The target is a bacterial STAS/SEC14 domain-containing protein.

Target sequence: MNHQQLWVEPVGRIITARIRGKCTEEILRECQDRVVELVKDTQQVKVLYDALEMEDPGVQLAILQQNMDSDAWKKYGPIPLRRAILVPNTRIAFLARLAFGQFGEGTYRVFYNDLTQAVVWLEERN

Starting nanobody, numbered sequentially along the chain: EVQLVESGGGLVQPGRSLTLSCAASGFTFSTNDGGWYRQAPGKQRELVAAISPGSTDYADSVKGRFTISRDNAKNSIYLQMNSLRPEDTALYYCAAFEEGGGKQYDYWGQGTQVTVSS

Structure prediction before any mutation:
């Protein structure tokens, strides 16, 4: 059976990035590159990270995500992304909060297996 | 009200050690997640060490030199920092991550300054 481990596509006004199975440094860097490219090409700032079928990536990949976002900030200026992270369990939720928590409250939110609420939150007006 | 109070920072020579402490009120570390971040001037905050029930995790830049720990009786987390280097100079923040009532809460302390210099 084919396993597509990484999908990054614009879906309406939301950039959707999905990782399934083992998340490697290579997959995470490719995900970041595609998300940054879509932000630049579409000017959209709402991102859904779908990690429902992602295996535990470990803390070093959470740190890599943090570093890649910091590097993007240095290169392109502050990017005011709004991120919803769709997670299967509390461990993946914790890693997401480690990766994105530096950006402050209201810029990201974790959702447990609840795509509908993630989309509602992403599309809320402030 | 949740409060996180960091302490233990200071000016030290390279190669020396410091222990940072974070005491929590209104939040319980034994059942929730926490960590230490640091921020040098002109840089973004970066994760240093993380603790959750049953596990600890470290940035590669500090692994082997820093140890995070928790004392449940004192409702505190600690960062033991050994073999300090000038590049460890930063404002160190305690972070705590809580969920309840369908909401998530990220709590941050005020920070404690660590300066490593001759």
């Amino acid at each position: 059976m084919n396993h597509q481990q990484l999908w990054v596509e614009p879906v309406g006004r939301i950039i959707t990035a999905r990782i399934r199975g083992k998340c490697t440094e290579e997959i995470l860097r490719e995900c970041q590159d595609r998300v940054v490219e879509l932000v630049k090409d579409t000017q959209q700032v709402k991102v859904l990270y779908d990690a429902l079928e992602m295996e535990d990536p470990g803390v070093q990949l959470a740190i890599l995500q943090q570093n890649m976002d910091s590097d993007a900030w240095k290169k392109y200026g502050p990017i005011p992304l709004r991120r919803a992270i769709l997670v299967p369990n509390t461990r993946i939720a914790f890693l997401a909060r480690l990766a994105f928590g530096q950006f402050g409250e209201g810029t990201y939110r974790v959702f447990y297996n609840d795509l509908t609420q993630a989309v509602v939150w992403l599309e809320e007006r402030n | 009200e949740v409060q996180l109070v960091e302490s233990g920072g200071g000016l030290v020579q390279p190669g020396r050690s410091l222990t940072l402490s974070c005491a929590a009120s209104g939040f319980t570390f034994s059942t929730n997640d926490g960590g230490w971040y640091r921020q040098a001037p002109g840089k973004q905050r970066e994760l240093v060490a993380a603790i959750s029930p049953g596990s600890t995790d470290y940035a590669d830049s500090v692994k082997g030199r820093f140890t995070i720990s928790r004392d449940n009786a004192k409702n505190s987390i600690y960062l033991q920092m050994n073999s300090l280097r000038p590049e460890d100079t930063a404002l160190y923040y305690c972070a705590a991550f809580e969920e309840g009532g369908g909401k998530q809460y990220d709590y941050w302390g005020q920070g404690t300054q660590v300066t490593v210099s001759s």

All structures and outcomes here are computed predictions, and real binding may differ.

## Trial 1: Glu99→Phe

Glu99→Phe in CDR3 is expected to reduce affinity sharply. The glutamate forms a salt bridge with target Arg97 and lies against target Tyr112, hydrogen-bonding to it. Phenylalanine can make neither polar interaction, which may be why the variant has no reliable predicted placement. The starting design remains the current lead.

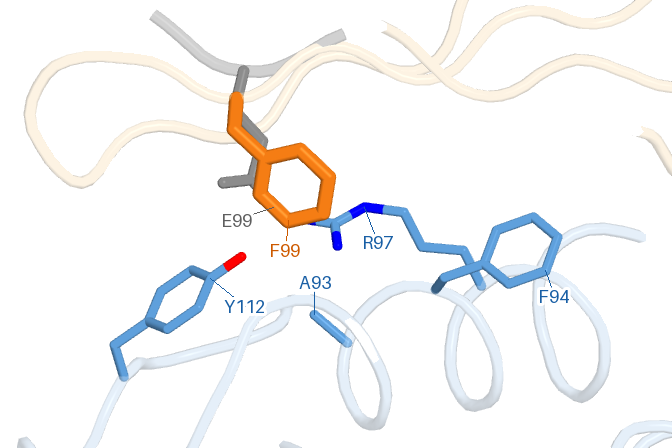
Glu99→Phe near target Arg97 and Tyr112, with the old side chain gray, the new one orange and target residues blue. Here and below, any dashes link polar atoms that lie close in one sampled model; only those that persist from model to model count as bonds in the text.

## Trial 2: Asp106→Val

With Asp106→Val in CDR3, the nanobody is expected to be a much weaker binder. Aspartate pairs with the charge of target Arg97 and both touches and hydrogen-bonds to target Tyr108. Valine offers no charge or hydrogen-bonding group, a likely reason the modelled complex becomes uncertain.

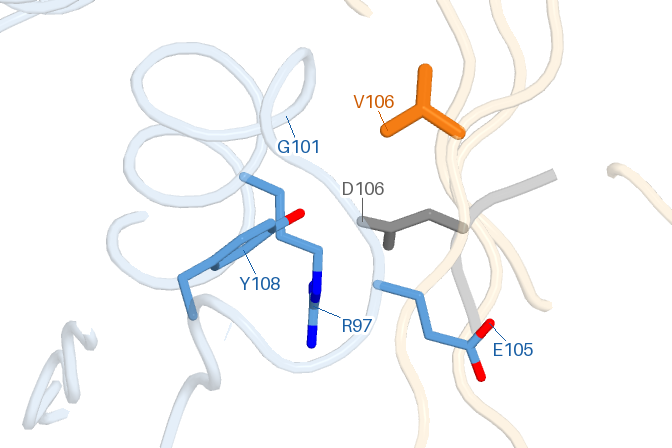
Asp106→Val beside target Arg97 and Tyr108.

## Trial 3: Phe97→Arg

The CDR3 substitution Phe97→Arg is expected to reduce affinity greatly. The binder's ring rests against Phe94, Arg97 and Leu98 on a target helix. Arginine's own contacts cannot be trusted, but it would bring a positive charge to a largely hydrophobic patch, beside another arginine.

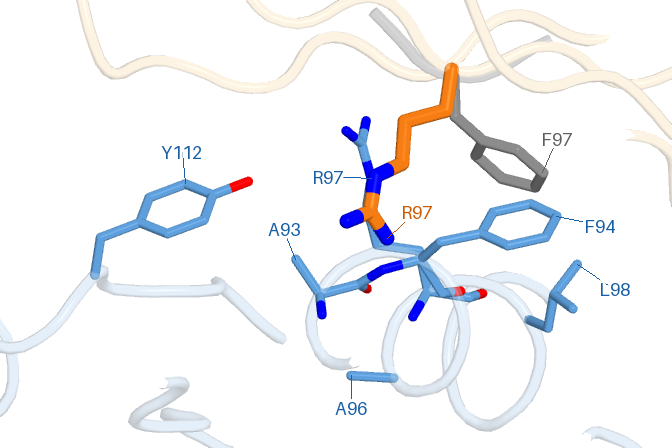
Phe97→Arg laid onto the earlier pose, with target Phe94, Arg97 and Leu98.

## Trial 4: Asp33→Phe

Asp33→Phe in CDR1 is expected to enhance affinity greatly. Aspartate touches target Phe94, whereas phenylalanine reaches both Phe94 and Arg97. An aromatic ring probably suits this surface better than a carboxylate, which is costly to withdraw from water.

Elsewhere, binder Gln104 gains a backbone hydrogen bond to target Arg97 and contact with target Val110, while binder Trp108 meets target Gln102. The backbone hydrogen bond from binder Leu47 to target Gln66 disappears, as does the salt bridge from binder Glu99 to target Arg97. This variant becomes the current lead, and Phe33 is carried forward.

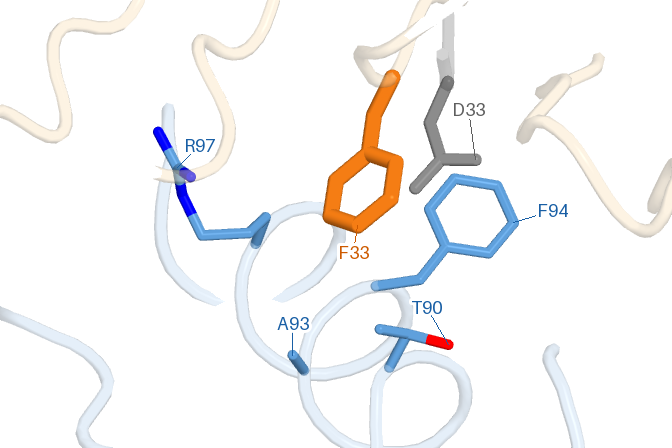
Asp33→Phe with target Thr90, Ala93, Phe94 and Arg97.

## Trial 5: Glu99→Tyr

Glu99→Tyr in CDR3 is expected to give a far weaker binder than the current lead. Although its salt bridge is gone, the glutamate still touches and hydrogen-bonds to target Tyr112. Tyrosine yields no dependable docking, perhaps because its hydroxyl sits on a ring too bulky to reproduce that geometry.

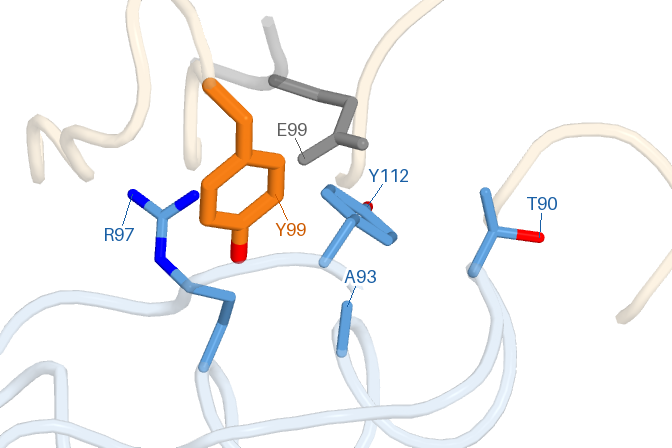
Glu99→Tyr overlaid on the earlier pose, near target Arg97 and Tyr112.

## Trial 6: Ser52→Arg

In CDR2, Ser52→Arg is expected to reduce affinity severely. The small serine fits against target Phe94. Arginine may crowd that ring or be repelled by nearby target Arg91, though the predicted arrangement is too uncertain to tell.

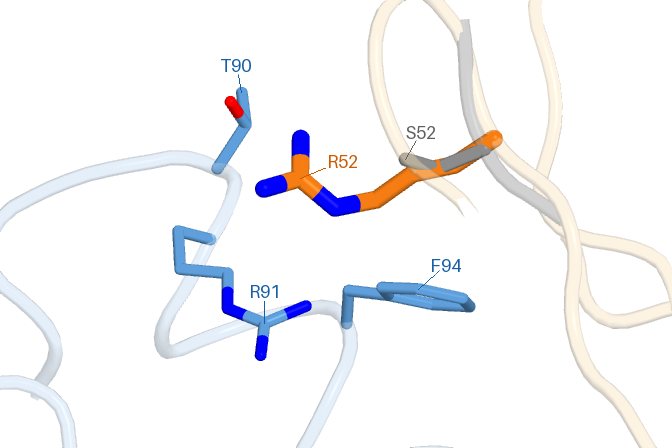
Ser52→Arg laid onto the earlier pose, with target Thr90, Arg91 and Phe94.

## Trial 7: Glu98→Gln

A much weaker binder is expected from Glu98→Gln in CDR3. The glutamate hydrogen-bonds to target Arg97 through its backbone, which glutamine could also do, yet the variant finds no convincing position on the target. The contacts do not explain this result.

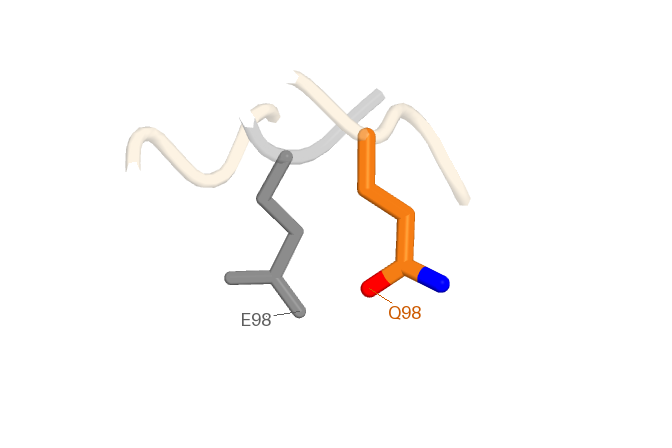
Glu98→Gln, with no target residue close enough to be drawn.

## Trial 8: Asp106→Gln

Asp106→Gln in CDR3 is expected to reduce affinity substantially. Glutamine could in principle keep the hydrogen bond to target Tyr108, but not the salt bridge to target Arg97, and its binding mode is unresolved. Taken with the valine result, this suggests that the site needs aspartate's charge, its short reach, or both.

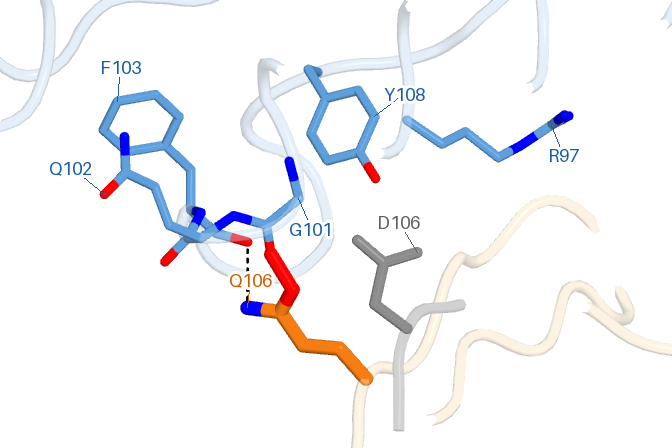
Asp106→Gln among target Arg97, Gly101, Gln102 and Tyr108.

## Trial 9: Phe33→Gln

The CDR1 variant Phe33→Gln is expected to be a far weaker binder. It gives up the ring that lies against target Phe94 and Arg97, and no trustworthy complex emerges. Both aspartate and glutamine fare worse than phenylalanine, so the benefit probably comes from the ring and not simply from removing a charge.

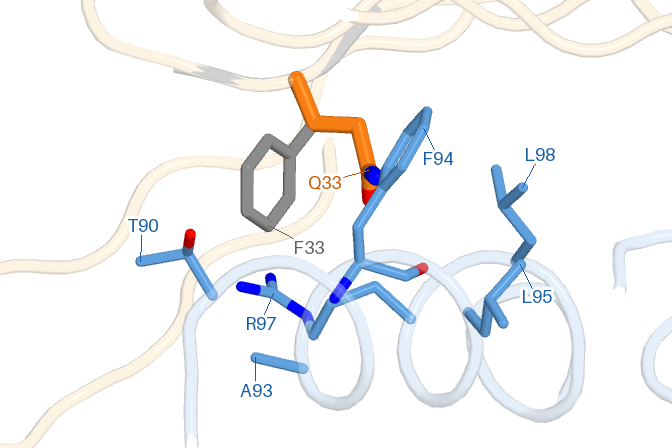
Phe33→Gln superimposed on the earlier pose, beside target Phe94 and Arg97.

## Trial 10: Glu99→Trp

Glu99→Trp in CDR3 is expected to reduce affinity steeply. The carboxylate that hydrogen-bonds to target Tyr112 gives way to a large indole, and the docking becomes unreliable. Phenylalanine, tyrosine and tryptophan all do poorly here, which points to a preference for a slimmer, acidic side chain.

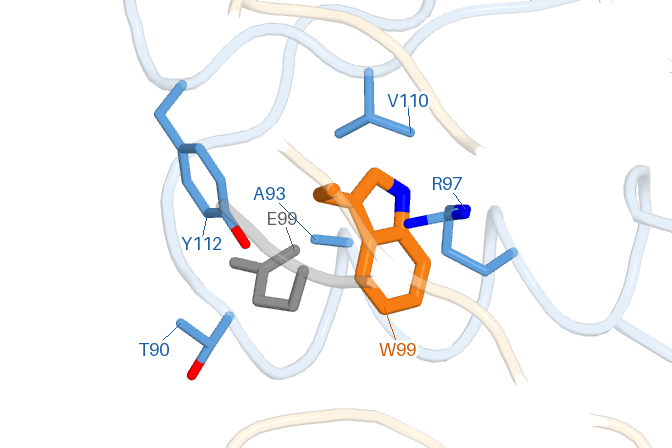
Glu99→Trp laid onto the earlier pose, with target Arg97, Val110 and Tyr112.

## Trial 11: Gly34→Lys

With Gly34→Lys in CDR1, the design is expected to be a much weaker binder. Glycine only grazes target Phe94, and lysine makes no consistent target contact. Binder Phe33 loses touch with target Arg97. Binder Gln104 now leans on that arginine but loses its backbone hydrogen bond to it, along with its contact with target Val110. The harm therefore seems indirect.

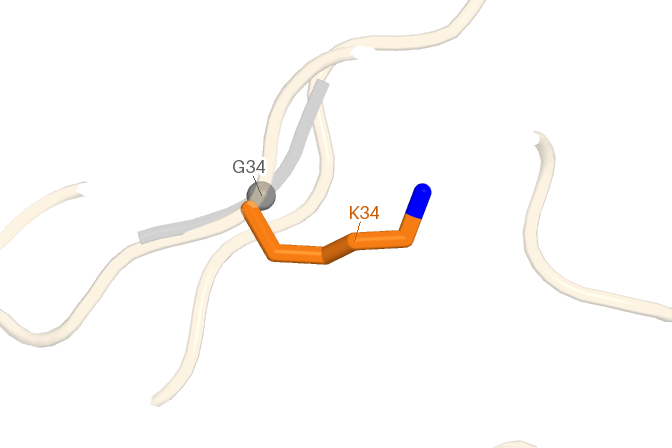
Gly34→Lys, with no target residue near enough to show.

## Trial 12: Gly34→Ile

Gly34→Ile, at the same CDR1 position, is expected to reduce affinity greatly. Isoleucine finds no lasting partner on the target, and binder Phe33 and Gln104 lose the same interactions as with lysine. Since charged and hydrophobic replacements do similar damage, the likely problem is added bulk shifting the neighbouring residues.

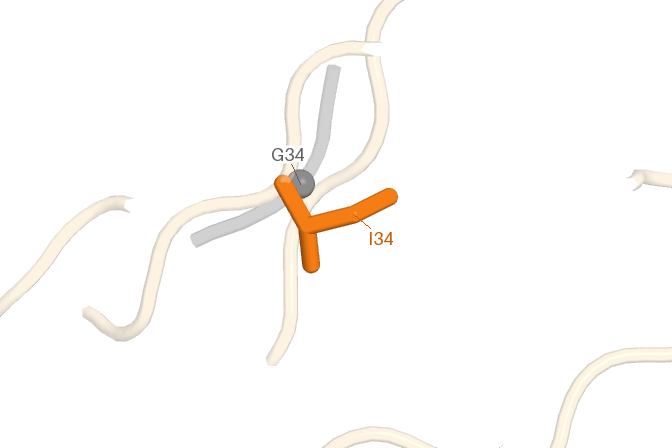
Gly34→Ile, with no target residue within drawing range.

## Trial 13: Tyr105→Thr

Tyr105→Thr in CDR3 is expected to enhance affinity. Tyrosine makes a backbone hydrogen bond to target Arg97 and touches target Glu105. Threonine keeps the bond and drops the contact, while binder Trp108 gains contact with target Gly101. The ring thus appears dispensable, and a smaller side chain may let the adjacent framework settle closer. The variant becomes the current lead, carrying both Phe33 and Thr105.

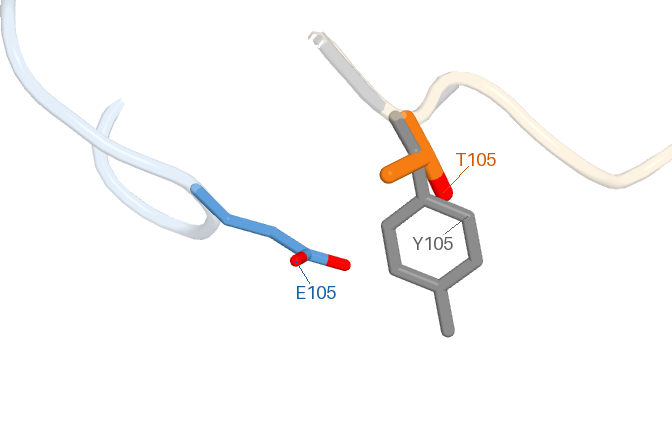
Tyr105→Thr beside target Glu105.

## Trial 14: Gln104→Val

The CDR3 substitution Gln104→Val is expected to make a far weaker binder than the current lead. Glutamine lies along target Arg97, Arg109 and Val110, and hydrogen-bonds to the backbone of Val110 in a strand. Valine is shorter and has no side-chain amide, which plausibly explains why the complex is no longer well defined.

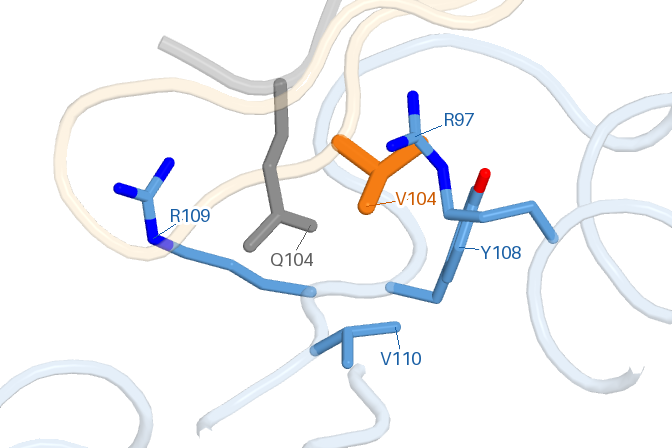
Gln104→Val overlaid on the earlier pose, with target Arg97, Arg109 and Val110.

## Trial 15: Asp57→Tyr

In CDR2, Asp57→Tyr is expected to reduce affinity sharply. Aspartate touches target Val59 and forms a salt bridge with target Arg91. Tyrosine leaves the nanobody's placement in doubt, suggesting that extra nonpolar surface cannot make up for the lost charge pair.

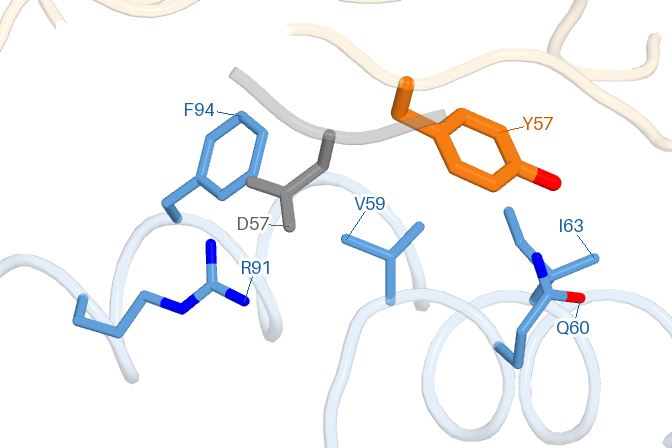
Asp57→Tyr near target Val59, Gln60 and Arg91.

## Trial 16: Lys103→Val

Lys103→Val in CDR3 is expected to give a much weaker binder. Lysine only brushes target Arg109, so its contacts do not account for the valine variant's failure to dock reliably. One possibility is that a branched side chain changes the shape of this glycine-rich loop.

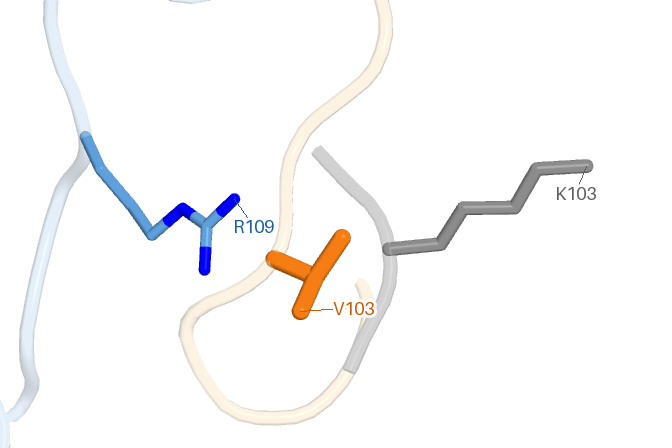
Lys103→Val beside target Arg109.

## Trial 17: Ala50→Tyr

Ala50→Tyr in CDR2 is expected to reduce affinity severely. Alanine's methyl group nestles against target Phe94 and Leu98. No credible fit is predicted for tyrosine, probably because the space is too tight for its ring.

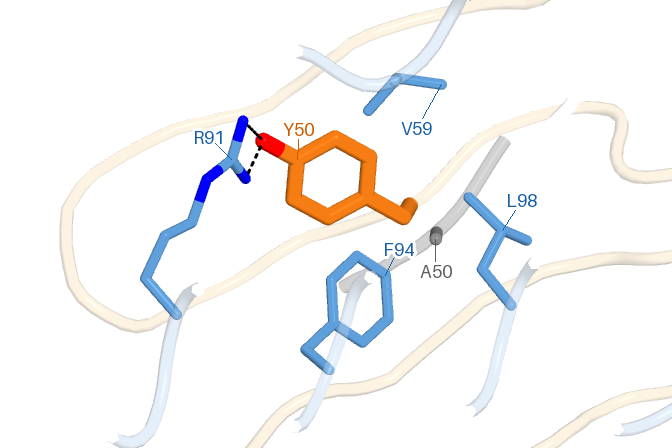
Ala50→Tyr with target Val59, Arg91, Phe94 and Leu98.

## The resulting design and what the predictions favor

The best design is that of trial 13, Asp33→Phe/Tyr105→Thr. Its interface is predicted with confidence, and it is expected to be a much stronger binder than the starting nanobody.

Final sequence: EVQLVESGGGLVQPGRSLTLSCAASGFTFSTNFGGWYRQAPGKQRELVAAISPGSTDYADSVKGRFTISRDNAKNSIYLQMNSLRPEDTALYYCAAFEEGGGKQTDYWGQGTQVTVSS

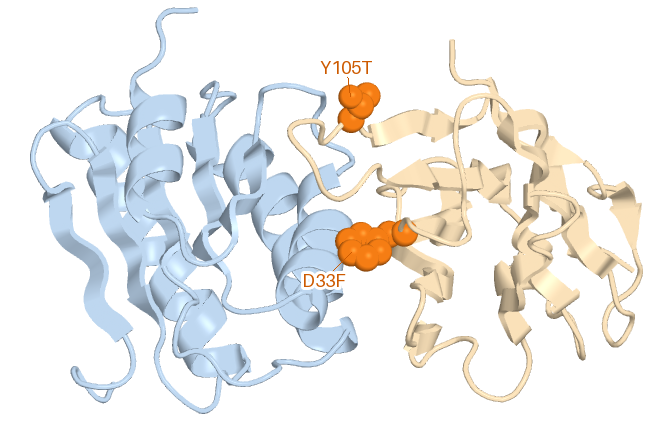
The whole final complex, with the target pale blue, the binder pale orange and the side chains that differ from the start as orange spheres.

The predictions favor a binder that covers the target's helical patch of Phe94, Arg97 and Leu98 with aromatic rings at binder positions 33 and 97, while keeping Gly34, Ala50 and Ser52 small. Framework residues Tyr37, Leu47 and Trp108 also meet the target, but they are untested.

Around this patch, the predictions favor specific polar partners: binder Asp57 for target Arg91, binder Asp106 for target Arg97 and Tyr108, binder Glu99 for target Tyr112, and binder Gln104 for the backbone of target Val110. At binder position 105, which hydrogen-bonds through its backbone, threonine is preferred to tyrosine.

They argue against trading those polar partners for aromatic or hydrophobic residues, neutralizing binder Asp106, replacing either central ring with a polar side chain, or enlarging the small residues. They also favor keeping binder Glu98 and Lys103, where the substitutions tried are expected to cost much affinity even though these side chains make little or no contact with the target.